User: A tryptophan with aspartates nearby marks the site on this target, a barstar (barnase inhibitor) domain-containing protein from Streptomyces. The binder is a 64-residue minibinder.

Target: MVIDRGFHEVSSADVPGILDEAARQGVPVFTLSTAGRTDKEAFFKAVRETLPLDPPLGTFRKVWDALSDSLWGGLDELKSPRVVIVWPDARPVAGAEGDFWIALDILRNVAESLAEVRYTGGRPTQVSVYVASASSGGDTALAEG

Starting binder: MRRKDLIAILVESGHEKFVEKVKKMPFHGFSGVPKEIVEEGKKLTEEEVQKIIDKEKEINEKRN

Predicted complex (target, then binder):
């Protein structure tokens, strides 16, 4: 199993292998969980609880650009050449598909910009994001934005 | 504007010494770097960079 930079949609069956390979390589791994029910509140809560943020996010006002900026800053501050984020239960709540698309887009943009010297001014971070839908008995493919 | 966007402008302008200062600012990105600065070819002087940083700190202090 090879850990590839960037944003990847994977099956739930691939997740254990990804985790094993990251551990073998000594790569920091963050597992993001929204319990198969992703809306804005759930994503903000999951990020606050599991991902590095700099500056920290408050719980009262949920601003997408603030989350994106703080996550970018938190990952950069790790000072690690590589990071893995796994979201094994990525599934939108009906009616909140727009929020789900924004969450995916943030993860894509953070992984993309941290890899570029021009956006970091020096030492880039190669971020690998692996997203899988929750295995709840109904098969819903991850939507593409 | 997010911090990474100002950092890209700093790198393009040859002001890499400000990058770490911008990364460590205690607020979420920037409320507004003027578009004319971005459109003027991203060649900022050192004084202009400091004014942008000072203005954003002032704006964020007034919001607290």
């Amino acid at each position: 199993m090879v850990i590839d930079r960037g944003f990847h949609e994977v099956s739930s069956a691939d997740v254990p292998g990804i985790l094993d390979e990251a551990a073998r390589q000594g790569v920091p791994v963050f597992t993001l969980s929204t319990a198969g029910r992703t809306d804005k509140e759930a994503f903000f809560k999951a990020v606050r609880e599991t991902l590095p943020l700099d500056p920290p996010l408050g719980t009262f006002r949920k601003v997408w650009d603030a989350l994106s900026d703080s996550l970018w800053g938190g990952l950069d501050e790790l000072k690690s050449p590589r990071v893995v984020i796994v979201w094994p239960d990525a599934r939108p709540v009906a009616g909140a598909e727009g929020d789900f698309w924004i969450a995916l887009d943030i993860l894509r943009n953070v992984a993309e910009s941290l890899a570029e010297v021009r956006y970091t001014g020096g030492r880039p971070t190669q971020v690998s994001v692996y997203v899988a839908s929750a295995s709840s008995g109904g098969d819903t493919a991850l939507a593409e934005g | 504007m997010r911090r990474k966007d100002l950092i890209a402008i700093l790198v393009e302008s040859g002001h890499e010494k400000f990058v770490e200062k911008v990364k460590k600012m205690p607020f979420h990105g920037f409320s507004g770097v003027p578009k004319e600065i971005v459109e003027e070819g991203k060649k900022l002087t050192e004084e202009e960079v400091q004014k942008i940083i000072d203005k954003e700190k002032e704006i964020n202090e007034k919001r607290n």

How do they meet?

Model: The structures and every shift in binding described here are computed predictions, with no measurement to confirm them. The binder's first helix lies against the target's W72 and Y119, its second helix reaches D76, and the following loop sits near P55.

User: What do the binder replacements R3Q, A8G and P26Q do?

Model: This variant is predicted to be very harmful, and no reliable pose emerges. R3, in the first helix, forms a salt bridge with the target's D69, hydrogen-bonds to the D54 and D69 backbones and rests on W72. Glutamine lacks its charge, and glycine may loosen the helix where A8 meets Y119. The loop residue P26 only grazes P55.

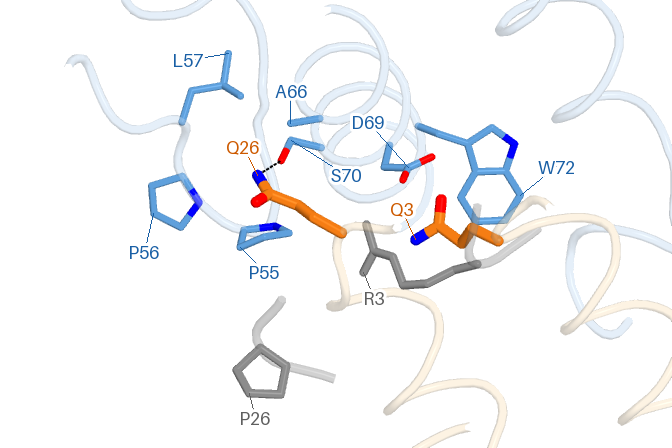
R3Q and P26Q near target P55, D69 and W72, with old side chains gray, new ones orange and target residues blue. In every panel, a dashed line is a polar contact in that particular model; a bond that most other predictions lack is treated as absent in the text.

User: And R2L, R3Y and F27I?

Model: Together they are predicted to be very harmful, leaving the pose uncertain. Binder R2 lies against the target's D69, and loop residue F27 brushes P55 and D69. Tyrosine at position 3 cannot form a salt bridge, a plausible cause.

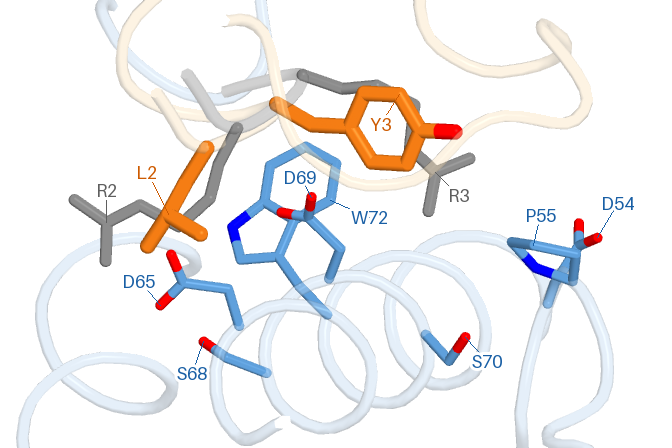
R3Y and R2L beside target D65, D69 and W72.

User: What about R2L, K23R and H28K?

Model: These are predicted to be harmless, with no clear gain, so the start remains the running best. The pose shifts, and binder L2 meets D65 instead of D69. In the second helix, R23 keeps lysine's salt bridge to the target's D76 and hydrogen bond to the T120 backbone, but loses its packing on W72 and T120. K28 gives up the loop histidine's contacts with P55, A66 and S70, which therefore seem dispensable.

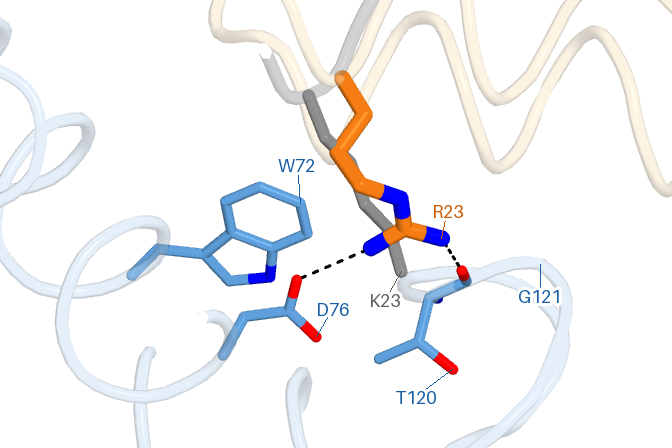
K23R with target W72, D76 and T120.

User: Next, R3I, K4L and V19L?

Model: The set is predicted to be very harmful, with no dependable placement. Binder K4 lies along the target's W72, S113 and Y119, and V19, in the second helix, touches G121. Isoleucine and leucine strip positive charge from the first helix, probably costly beside D69.

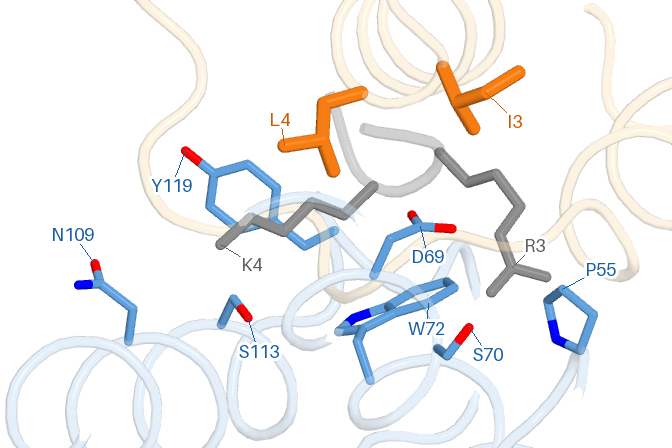
R3I and K4L near target D69, W72 and Y119.

User: How do R2F, K23E and H28F fare?

Model: They are predicted to be very harmful, and the binder finds no settled position. Glutamate at 23 would face the target's D76 with a like charge, though the phenylalanines could also contribute.

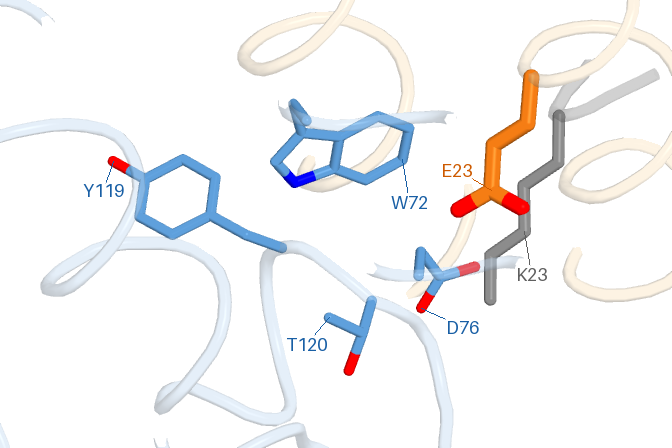
K23E near target D76 and T120.

User: And R2Y, K23L and F27L?

Model: This combination is predicted to be harmful, again without a trustworthy pose. Leucine at binder position 23 can neither pair with D76 nor donate a side-chain hydrogen bond to T120, which may explain it.

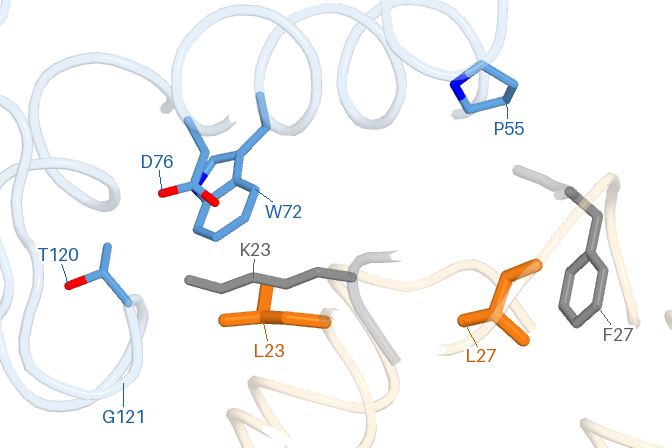
K23L and F27L near target P55, D76 and T120.

User: What happens with R2L, H28K and R63Y?

Model: The variant is predicted to be helpful and becomes the running best. Binder L2 touches D65 and D69, while K28 makes no lasting contact. At the end of the third helix, where R63 had no steady partner, tyrosine settles against the target's W64, D65, I102 and I106, and neighboring K62 gains a salt bridge to D105. An aromatic ring suits that largely hydrophobic patch. Since R2L and H28K brought no gain alongside K23R, Y63 is the likeliest contributor.

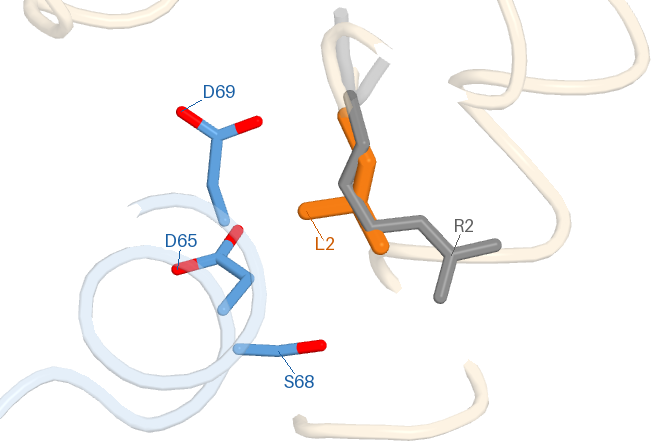
R2L beside target D65, S68 and D69.

User: From there, R3T, A8Y and N60I?

Model: These replacements are predicted to be very harmful, with no convincing pose. Threonine is short and uncharged where R3 engages D69, and tyrosine may crowd the target's R118 and Y119, where A8 now sits. Binder N60, in the third helix, has no contact to lose.

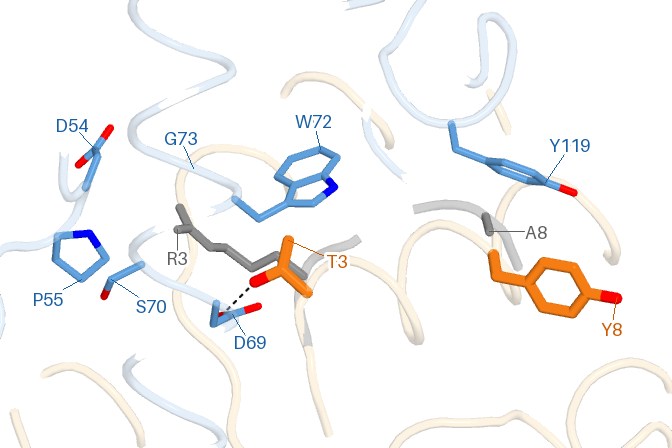
R3T and A8Y near target D69, W72 and Y119.

User: What of E12N, V19I and Y63R?

Model: That change is predicted to be harmful. Binder position 12, in the first helix, has no steady partner either way, and I19 touches G121 as valine does. Restoring R63 removes the tyrosine's packing, and the K62 bridge to the target's D105 disappears too, supporting a role for Y63 in this design.

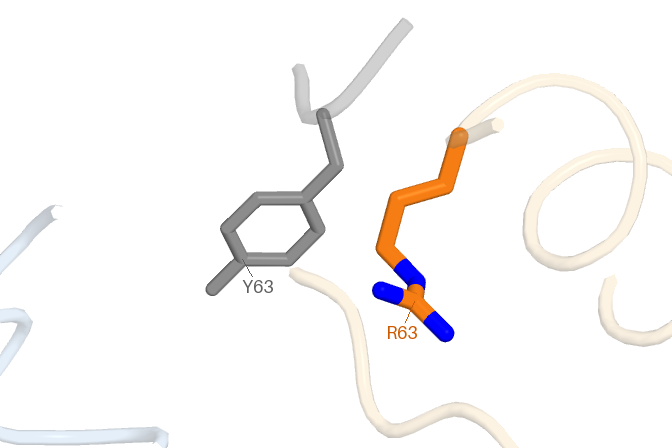
Y63R, with no target residue close enough to be drawn.

User: And K4W, K23M and F27L?

Model: All together, they are predicted to be very harmful, and the pose is unresolved. Tryptophan may be too bulky between the target's W72 and Y119, and methionine cannot bridge to D76. Leucine also replaces a binder ring that now lies on D65, A66 and D69.

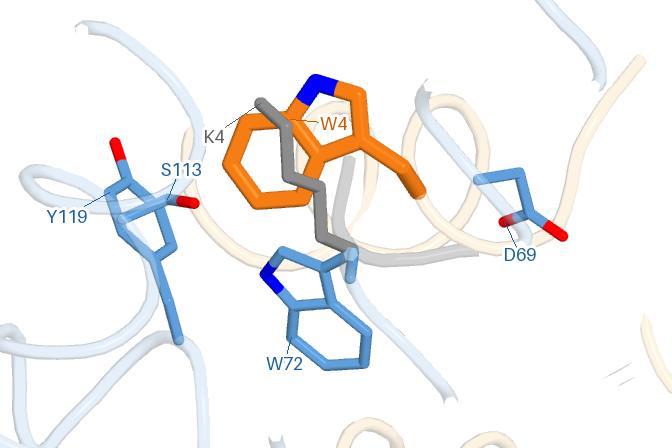
K4W among target W72, S113 and Y119.

User: How about L2P, R3E and K62R?

Model: The outcome is predicted to be very harmful, with no credible pose. R3E puts a negative charge beside the target's D69, the obvious suspect. Proline also restricts the binder's backbone near D65, whereas R62 keeps the charge that pairs with D105.

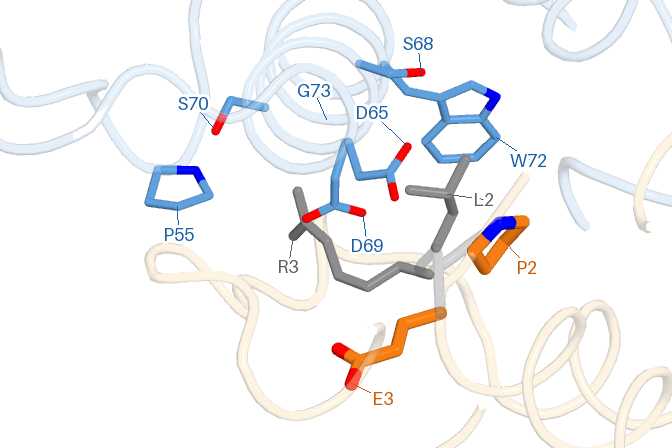
R3E and L2P near target D65, D69 and W72.

User: Then R3Y, K4V and Y63V?

Model: This trio is predicted to be very harmful, and no firm placement results. The binder loses its charge at D69, and the small valines probably cannot cover the target surfaces reached by K4 and Y63.

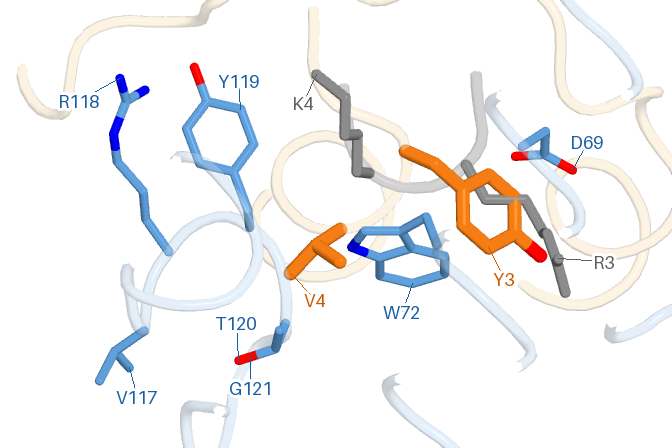
R3Y and K4V near target D69, W72 and Y119.

User: What do K23R, I37K and E39K do?

Model: They are predicted to be very helpful, and all carry forward into the new running best. Binder R23 keeps the D76 salt bridge and T120 backbone bond, though not lysine's packing. P26 now rests on P55, and F27 gains a backbone hydrogen bond to D69. Meanwhile Y63 leaves W64 and D65, and K62 lets go of D105.

Loop positions 37 and 39 make no steady contact before or after. Their added positive charge may suit this acidic target at a distance, but the contacts don't explain so large a gain, and no replacement is isolated.

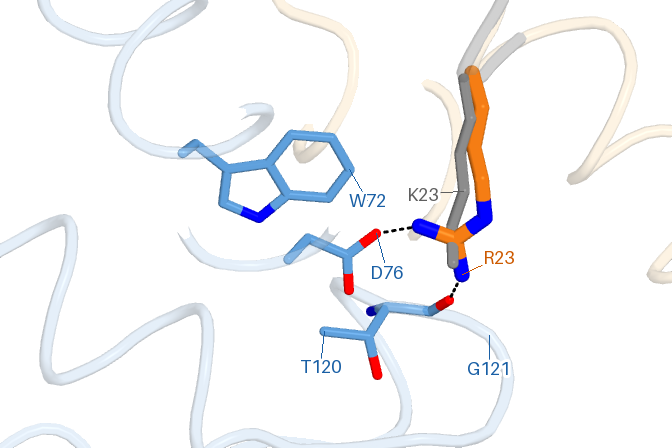
K23R alongside target W72, D76 and T120.

User: On that design, E12K, H15N and P34L?

Model: The variant is predicted to be very harmful. In the running best, binder E12 now forms a salt bridge with the target's R118. Lysine loses it and could repel the arginine. Loop positions 15 and 34 stay clear of the target.

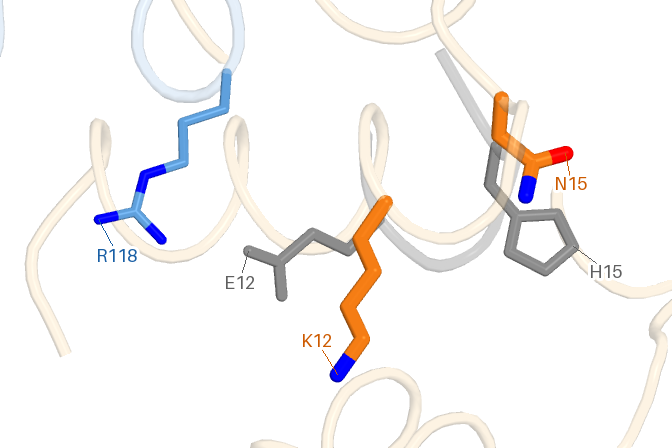
E12K and H15N with target R118.

User: And E12K, P34L and K51E?

Model: These too are predicted to be very harmful. The R118 bridge goes, as does a backbone hydrogen bond between binder A8 and R118. Position 51, in the third helix, has no steady contact. E12K offers the simplest explanation, but P34L is in both variants and might disturb the binder's loop.

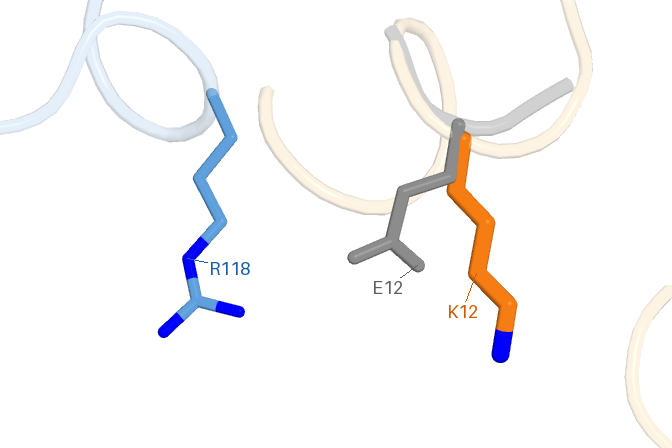
E12K near target R118.

User: What about R23M, F27L and F30N?

Model: That set is predicted to be very harmful, leaving no clear pose. Methionine lacks the charge R23 offers the target's D76, and leucine may fit less well over D65, A66 and D69. Binder F30, in the same loop as F27, only skims R61.

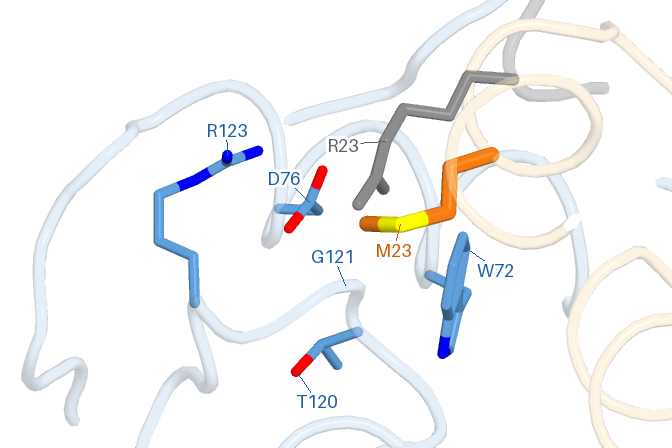
R23M near target W72, D76 and T120.

User: And V11I, E12K and R23L?

Model: Combined, they are predicted to be very harmful, with the placement in doubt. The binder gives up the charges that pair with the target's R118 and D76, probably more important than enlarging V11, which lies against R118.

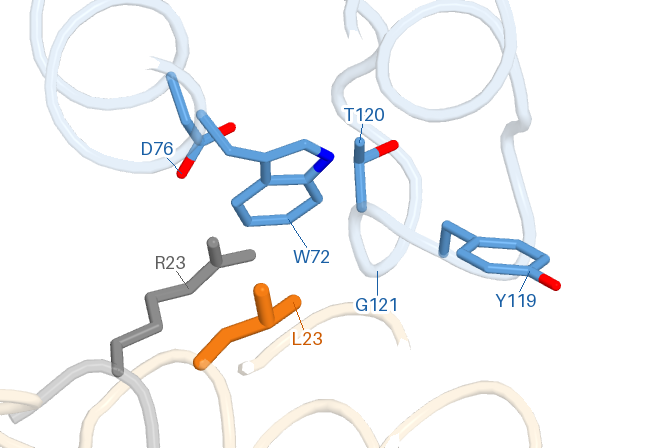
R23L beside target D76, Y119 and T120.

User: How do A8P, V11I and E12R turn out?

Model: This variant is predicted to be very harmful. Binder I11 still touches R118 and P8 still touches Y119, but R12 loses the salt bridge and P8 the backbone bond to R118. K4 and I7 also leave Y119, and R3 loses a backbone hydrogen bond to D69. Proline may distort the first helix, compounding the charge mismatch.

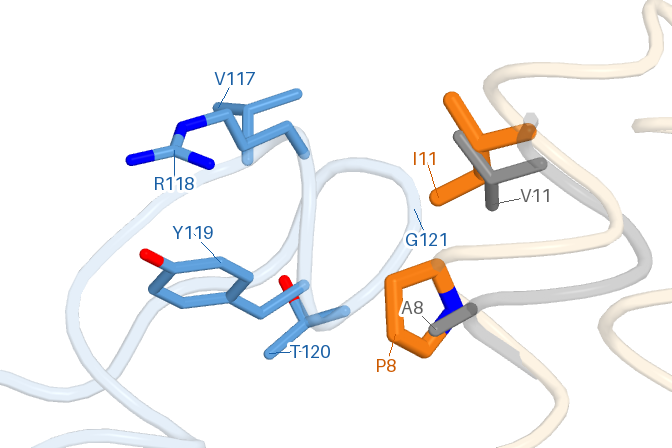
V11I and A8P near target R118 and Y119.

User: So which design is best overall?

Model: The one carrying R2L, K23R, H28K, I37K, E39K and R63Y. It is predicted to bind far better than the start, with a confidently modelled interface.

Final binder: MLRKDLIAILVESGHEKFVEKVRKMPFKGFSGVPKEKVKEGKKLTEEEVQKIIDKEKEINEKYN

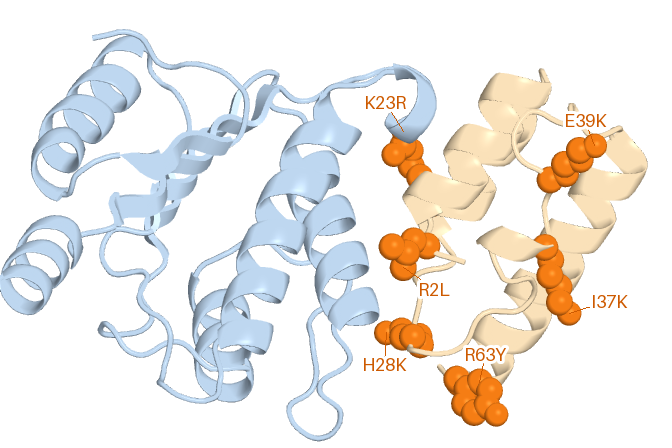
The final complex, with the target pale blue, the binder pale orange and side chains that differ from the start as orange spheres.

User: What does this target want from a binder?

Model: The predictions favor matched charges around a packed center: arginine at binder position 3 for the target's D54 and D69, arginine or lysine at 23 for D76 and the T120 backbone, and glutamate at 12 for R118. Between them, K4 and I7 cover W72 and Y119, small A8 fits against Y119, V11 meets R118, and F27 lies over D65, A66 and D69.

Positions 2 and 28 tolerate leucine and lysine. Tyrosine at 63 appears useful in one design but has no steady contact in the final one, and lysines at 37 and 39 accompany the largest predicted gain.

The predictions disfavor uncharged or acidic residues at 3 and 23, positive charge at 12, and probably glycine, proline or bulk at 8. Because replacements always come in groups, each preference is an inference.